Side-chain replacements in a nanobody designed against the copper chaperone PCu(A)C

The starting design was a 123-residue nanobody, modelled with all three CDRs against the copper chaperone PCu(A)C from Actinomadura. Every structure and binding outcome described here was computed, and none was measured. Residues are numbered sequentially along each chain, without an antibody numbering scheme.

Target sequence: MKRSAAALAAFLLPLAACSAQDADDDGPRLTVTGAYVRQPPMPDMAAGYLTVRNSGTDADTLVAASSDISGEVQLHTTTPEGKMKQVESWAVPARGRLELSMGGDHLMLMRLKRMPKVGDTVTFTLRFTTSPPMTVRAPVKPTGHRPGSPGTEHEHG

Starting nanobody: QVQLQESGGGLVQPGGSLRLSCAASGDISKVTRFGWYRQAPGHQRELVAVKFSGPLTKYTESVKGRFTISRDNARKMVYLQMNSLKPEDTAVYYCNARRYTFSGDSFEEYDYWGQGTQVTVSS

Modelled complex:
């Protein structure tokens, strides 16, 4: 007397419900806000400003920038003594931000192809060590523009 | 350091032409603009023409269509072609370069000037 009914039920369950962590959640997660260019008095050069926010768990690094109106974009910082200095890169801290501002870190647009005037939009391409390149549209603001003035965008996190 | 030397000035009749030359020496890699300025006796120095490091130029209104600034980077030369000259163009003409530096800890802009060349437009 042999009773053996072995029903092998192969359970093929897709475990798609186990994606509690996305691979994107474990790295830098960058957004760019507050981009603008100040109209210069003459087209020698122009300054660009923006904030890169990182909501991710890992830091990233901004290593280069380019622009549709410029033959060369440089990364500049201001020293504690108030002097400007070209740098090669900026950190974008995990759970933090990189803030470009007047009197601080900024993009310097060299070899301008056209005069940026109020009403224009300038395009930046930002390049990072880890994240894909980001394209950012930056309106041109008046020469005396200050972030946080009434009727201007104020974005710092 | 940038040094500038103008040449090509002189006496010319109204309606005539002159070509000014400016020889630049030293490190011009950081120059953001070359320009021509002029100063008549009893007047302030005024902008005539600017050639920026990109493709842009600027002219004072009274010379538009008559004067042309150009630049030869290989020879480190800047030129001002002056056509249809008028008595009011009589002045000492100066070549200018604006250079910046940010080596080390600072960013500074410097203007460099030549000694000037006299242009006289007279009958």
């Amino acid at each position: 007397m042999k009773r053996s009914a072995a029903a092998l039920a192969a359970f093929l369950l897709p475990l798609a419900a186990c994606s509690a962590q996305d691979a994107d959640d474990d790295g830098p997660r960058l957004t760019v806000t507050g981009a603008y260019v100040r109209q210069p008095p003459m087209p020698d050069m122009a300054a660009g400003y923006l904030t890169v926010r990182n909501s991710g768990t890992d830091a990233d690094t901004l290593v280069a920038a380019s622009s549709d109106i410029s033959g060369e974009v440089q990364l500049h910082t201001t020293t504690p003594e108030g002097k400007m200095k070209q740098v090669e890169s900026w950190a974008v801290p995990a759970r933090g931000r990189l803030e470009l501002s007047m009197g601080g870190d900024h993009l310097m647009l060299m070899r301008l192809k056209r005069m940026p005037k109020v009403g224009d939009t300038v395009t930046f391409t930002l390049r990072f060590t880890t994240s894909p390149p980001m394209t950012v549209r930056a309106p041109v603001k008046p020469t005396g523009h200050r972030p946080g003035s009434p009727g201007t965008e104020h974005e710092h996190g | 350091q940038v040094q500038l030397q103008e040449s090509g000035g002189g006496l010319v009749q109204p309606g005539g032409s002159l070509r000014l030359s400016c020889a630049a020496s030293g490190d011009i890699s950081k120059v953001t603009r070359f320009g021509w300025y002029r100063q008549a006796p009893g007047h302030q120095r005024e902008l005539v023409a600017v050639k920026f490091s990109g493709p842009l130029t600027k002219y004072t209104e009274s010379v538009k269509g008559r004067f042309t600034i150009s630049r030869d980077n290989a020879r480190k030369m800047v030129y001002l072609q002056m056509n249809s000259l008028k008595p009011e163009d009589t002045a000492v003409y100066y070549c200018n370069a604006r250079r910046y530096t940010f080596s080390g800890d600072s960013f500074e802009e410097y203007d460099y000037w030549g000694q000037g060349t006299q242009v006289t437009v007279s009958s």

In the binder's CDR1, T32 rested on target M45 and R33 formed a salt bridge with target D44. In CDR2, F52 covered target M42, P43 and D44, P55 met target K113, and L56 lay against target P43, K113 and R114. In CDR3, Y100 and F107 both touched target M45, and E108 paired with target K83.

The first candidate was F52Y+G54Y+S106E. Binder F52 had covered target M42, P43 and D44, G54 had grazed target R111 and L112, and S106 had no regular partner. The predicted effect was a large reduction in affinity. The nanobody could no longer be placed reliably on the target. Added bulk in CDR2 may have crowded the interface, but no single replacement could be blamed.

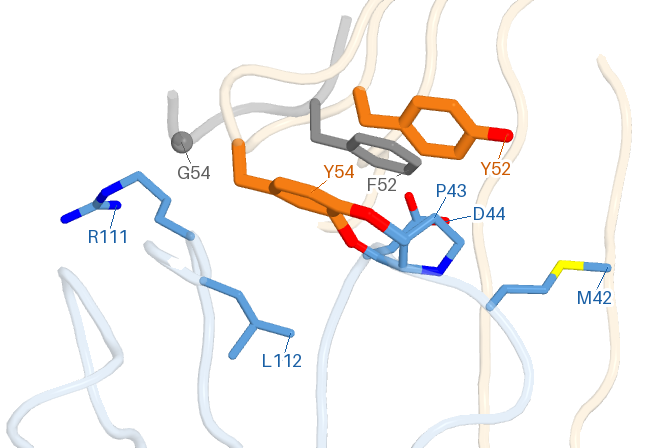
F52Y and G54Y near target M42, P43, D44, R111 and L112, with old side chains gray, new ones orange and target residues blue. Dashes in these pictures mark polar contacts in a single prediction; the text counts only contacts that most of the models share.

The next candidate, R33H, replaced the arginine that paired with target D44. The computed binding call was a large loss, and the starting design remained the running best. No dependable pose emerged. Histidine is shorter and mostly uncharged, and this sparse interface probably relied on its only salt bridge to D44.

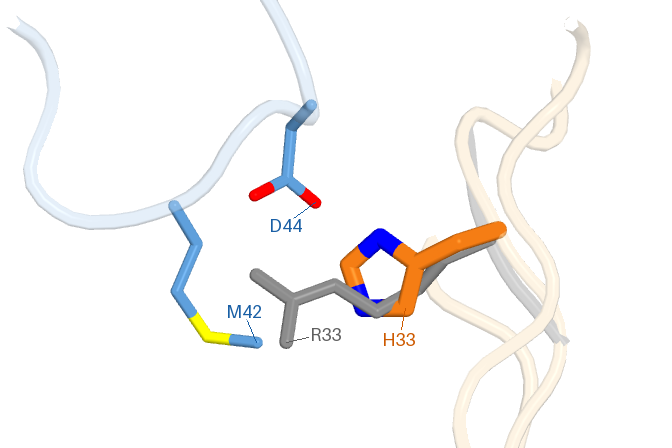
R33H overlaid on the starting pose, beside target M42 and D44.

T32M+S106M+E109I changed one residue that touched target M45, T32, and two without stable contacts. The binder was now predicted to bind more readily, and this candidate became the running best. In a shifted pose, M32 reached target M110, M106 lay along target T79, K83 and K85, and I109 rested on target M45. Unchanged residues gained partners too: R98 formed a salt bridge with target D44, Y100 a hydrogen bond with target E72, and D105 a backbone hydrogen bond with target Q86. The nonpolar side chains plausibly suited the target's methionines and the aliphatic stems of its lysines, though their separate contributions were unresolved.

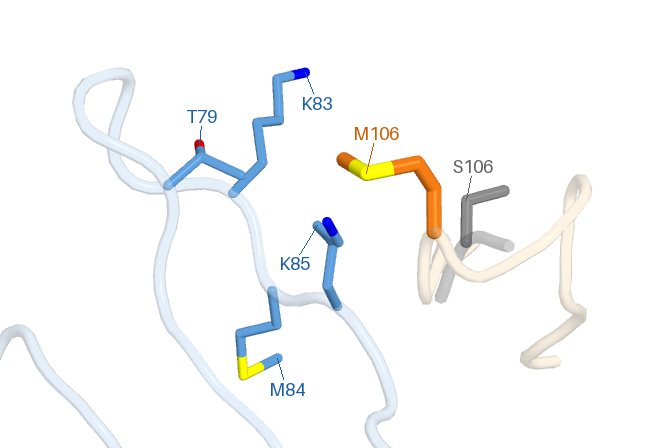
S106M beside target T79, K83, M84 and K85, with the old binder overlaid on the new pose.

S53A removed the hydroxyl from a CDR2 serine that had only brushed target R111. What followed was an improvement in predicted binding, and the replacement was carried forward. A53 made no lasting contact with the target, so the contacts did not explain the gain.

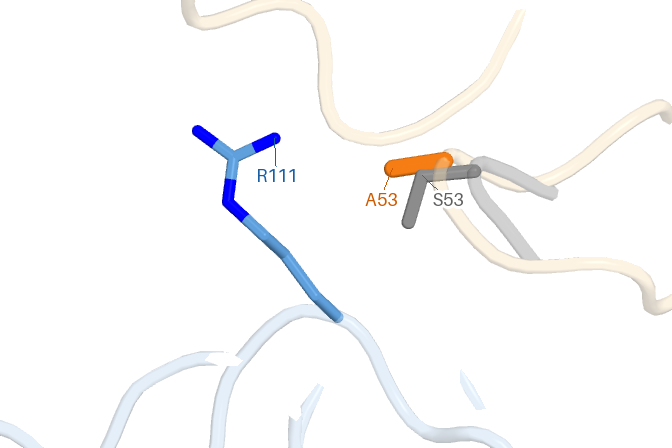
S53A near target R111.

F102W enlarged a CDR3 ring that had rested on target Q86. The prediction classed it as strongly affinity-reducing. No reliable placement was found, possibly because the larger indole did not fit where the phenyl ring had sat.

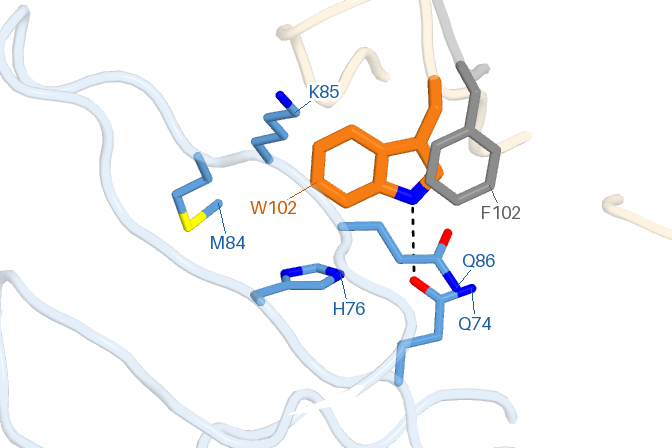
F102W with target Q74, H76, M84, K85 and Q86.

R33H+P55F replaced the arginine still paired with target D44 and the proline against target K113. The computed call was a gain, and both replacements entered the running best. H33 formed a hydrogen bond with D44, while F55 had no consistent partner. R33H had been costly in the starting design, but binder R98 now also supplied a salt bridge to D44, which may have made the charge at position 33 dispensable. The gain could not be assigned to either replacement alone.

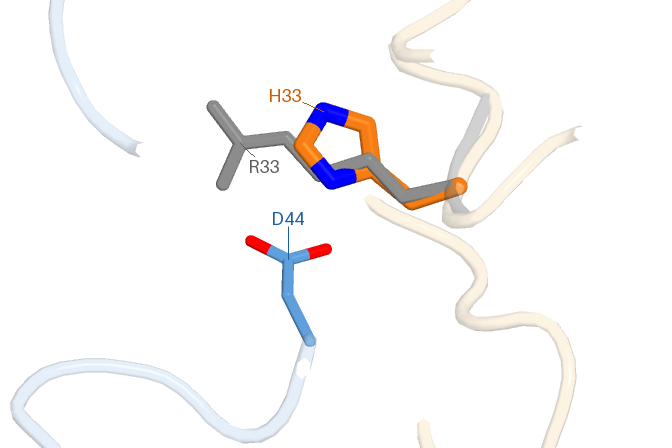
R33H beside target D44, with the old binder overlaid on the new pose.

L56N+F107R+Y112G came next. L56 had lain against target P43, K113 and R114, while F107 had nestled among target M45, H76, M84 and M110, with a backbone hydrogen bond to M84. Binder Y112 had no regular contact. The candidate was expected to bind far less readily and was set aside. Its pose was uncertain, and placing polar or charged groups at two hydrophobic contacts was a likely cause.

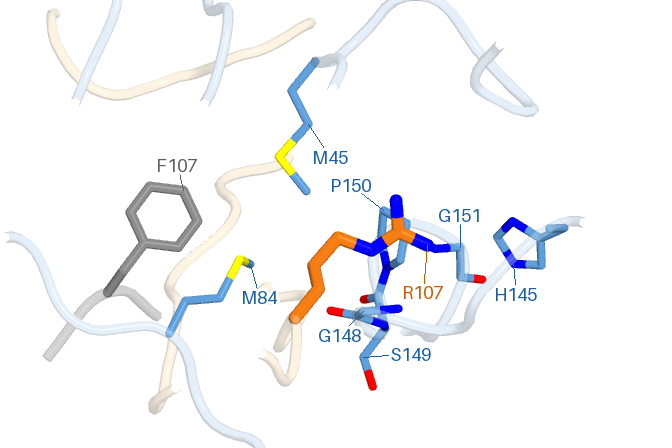
F107R overlaid on the earlier pose, with target residues including M45, M84 and H145.

G54V+Y100S altered a glycine that skimmed target R111, L112 and K113, and a tyrosine that hydrogen-bonded to target E72 and Q74 while leaning on M110. Introducing the pair brought a steep decline in predicted binding. No convincing complex was obtained. Serine was probably too short to reach the tyrosine's partners, and valine may have crowded or strained CDR2.

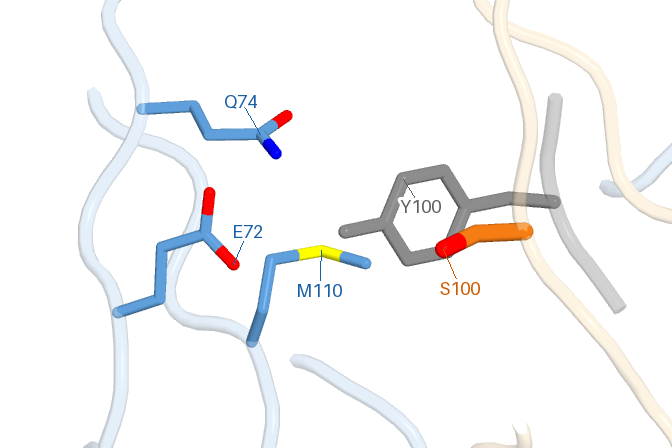
Y100S with target E72, Q74 and M110.

Y100I+Y110I replaced the same tyrosine together with binder Y110, which had no stable target contact. It was predicted to reduce affinity sharply. The nanobody adopted a different pose, with I100 on target M42 and D44 and I110 still unengaged. Isoleucine cannot make side-chain hydrogen bonds, so losing the links to E72 and Q74 plausibly released CDR3 from its position.

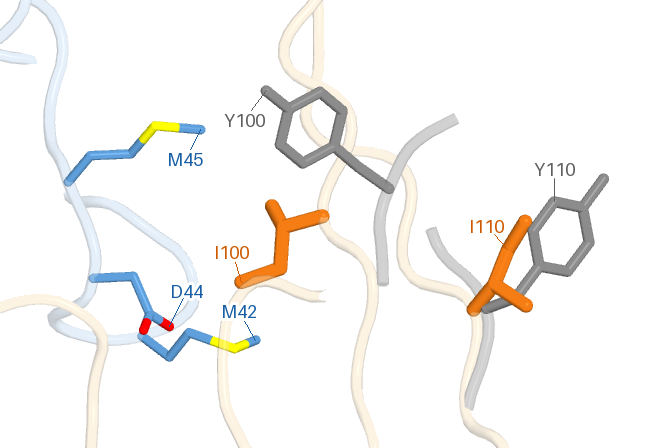
Y100I+Y110I with target M42, D44 and M45, the old binder overlaid on the new pose.

I109L exchanged the isoleucine on target M45 for its isomer. The modelled result was a large loss of binding. L109 still touched M45, but binder Y100 lost its hydrogen bond to target Q74. The altered branching may have disturbed the shape of CDR3, although so small a change in contacts did not fully explain the size of the loss.

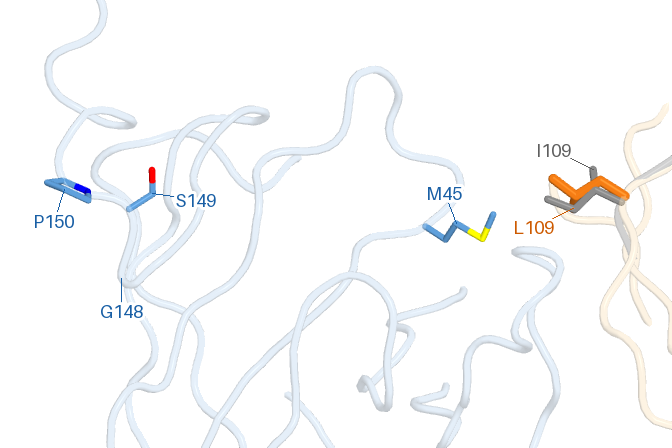
I109L with target M45, G148, S149 and P150.

F107V+Y112W shrank the ring lodged among target M45, H76, M84 and M110 and enlarged the unengaged binder Y112. The nanobody was now predicted to bind much less readily. It took up another pose, in which V107 touched target P41. Valine presumably filled too little of the original site, suggesting that nonpolar character alone was insufficient there.

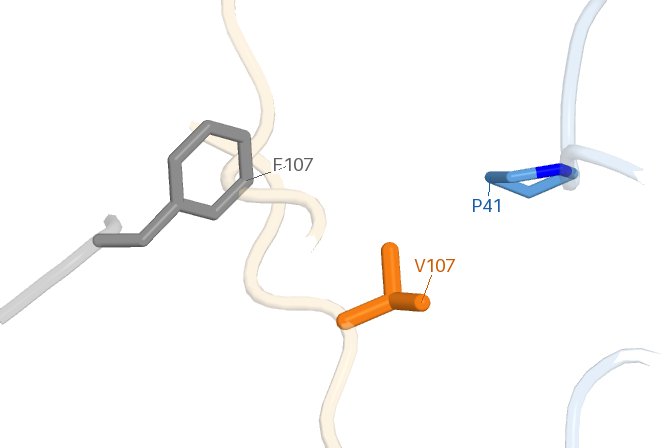
F107V near target P41, with the old binder overlaid on the new pose.

R98F+F107E replaced that phenylalanine along with the arginine paired with target D44. The outcome was a severe decline in computed binding, and no trustworthy pose remained. Either replacement could have been responsible, since one removed a complementary charge and the other directed a carboxylate at a methionine-rich surface.

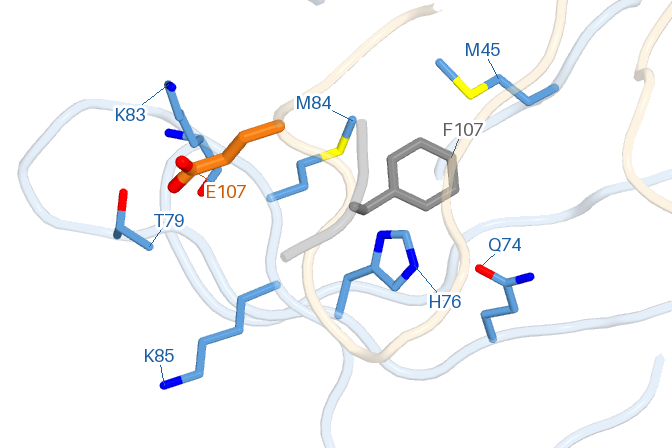
F107E overlaid on the earlier pose, with target residues including M45, H76, K83 and M84.

R98Y+D105E changed the same arginine and lengthened an aspartate that touched target K85 and shared a backbone hydrogen bond with target Q86. The prediction marked it as strongly affinity-reducing. The binding position was left undefined. Because D105E preserved its charge, loss of the salt bridge to D44 seemed the likelier cause, but the two were not separated.

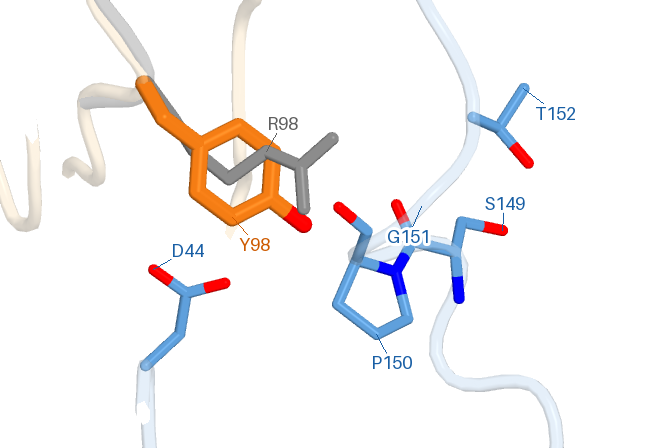
R98Y overlaid on the earlier pose, near target D44 and S149 to T152.

H33L put a nonpolar side chain in place of the histidine hydrogen-bonded to target D44. The computed binding call was a large loss. The nanobody had no well-defined placement, consistent with D44 needing a polar partner at this position.

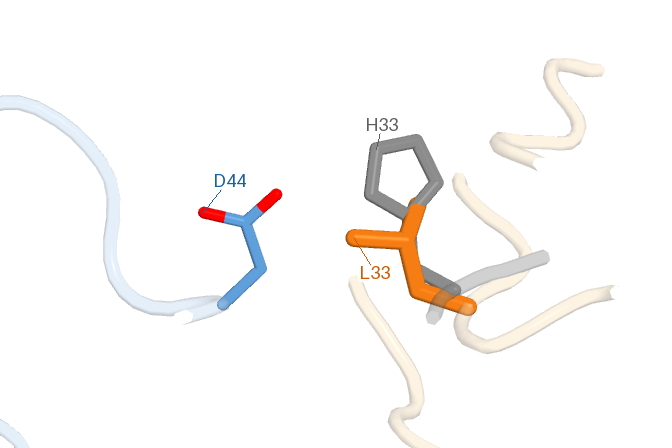
H33L beside target D44.

M32P+L56Q+Y112V changed one residue in each CDR. M32 had contacted target D44, M45 and M110, L56 had met target P43, K113 and R114, and Y112 had lacked a regular partner. This candidate was expected to bind far less readily and was not kept. No reliable pose was obtained. Proline may have distorted CDR1 while removing the methionine's contacts, and glutamine may have suited the leucine's site poorly.

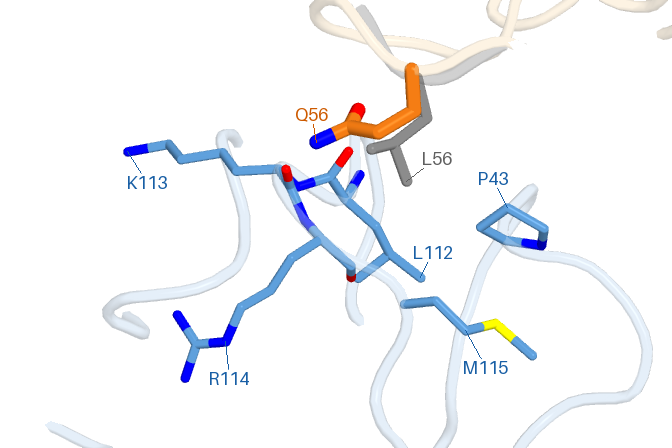
L56Q overlaid on the earlier pose, with target P43 and L112 to M115.

The best design overall was therefore T32M+R33H+S53A+P55F+S106M+E109I, which had a confidently modelled interface and far better predicted binding than the start.

Final nanobody: QVQLQESGGGLVQPGGSLRLSCAASGDISKVMHFGWYRQAPGHQRELVAVKFAGFLTKYTESVKGRFTISRDNARKMVYLQMNSLKPEDTAVYYCNARRYTFSGDMFEIYDYWGQGTQVTVSS

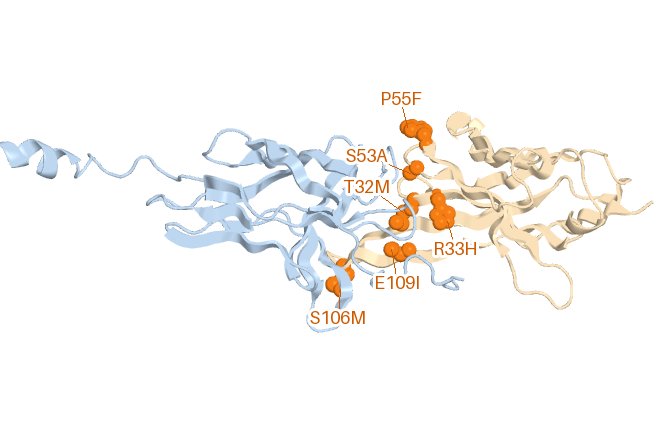
The whole final complex, with the target pale blue, the binder pale orange and side chains that differ from the start as orange spheres.

Overall, the predictions favored a binder that covered target M45, M84 and M110 with closely fitting nonpolar side chains: phenylalanine at 107, methionine at 32 and isoleucine at 109. They favored polar partners for target D44, namely a positive charge at 98 and a hydrogen-bonding residue at 33. Along the target's strands, the preferred CDR3 had a tyrosine at 100 reaching E72 and Q74, a phenylalanine at 102 on Q86, a methionine at 106 along K83 and K85, and backbone hydrogen bonds from 105 and 107. Binder F52 and L56 supplied hydrophobic cover for the target loops around P43 and K113.

The clearest things to avoid, each tested alone, were tryptophan at 102, leucine at 33 or 109, and removal of the only salt bridge to target D44. The predictions also disfavored charged or small residues at 107, polar ones at 56, bulk at 54 and loss of R98 or Y100, although that evidence came only from combined replacements.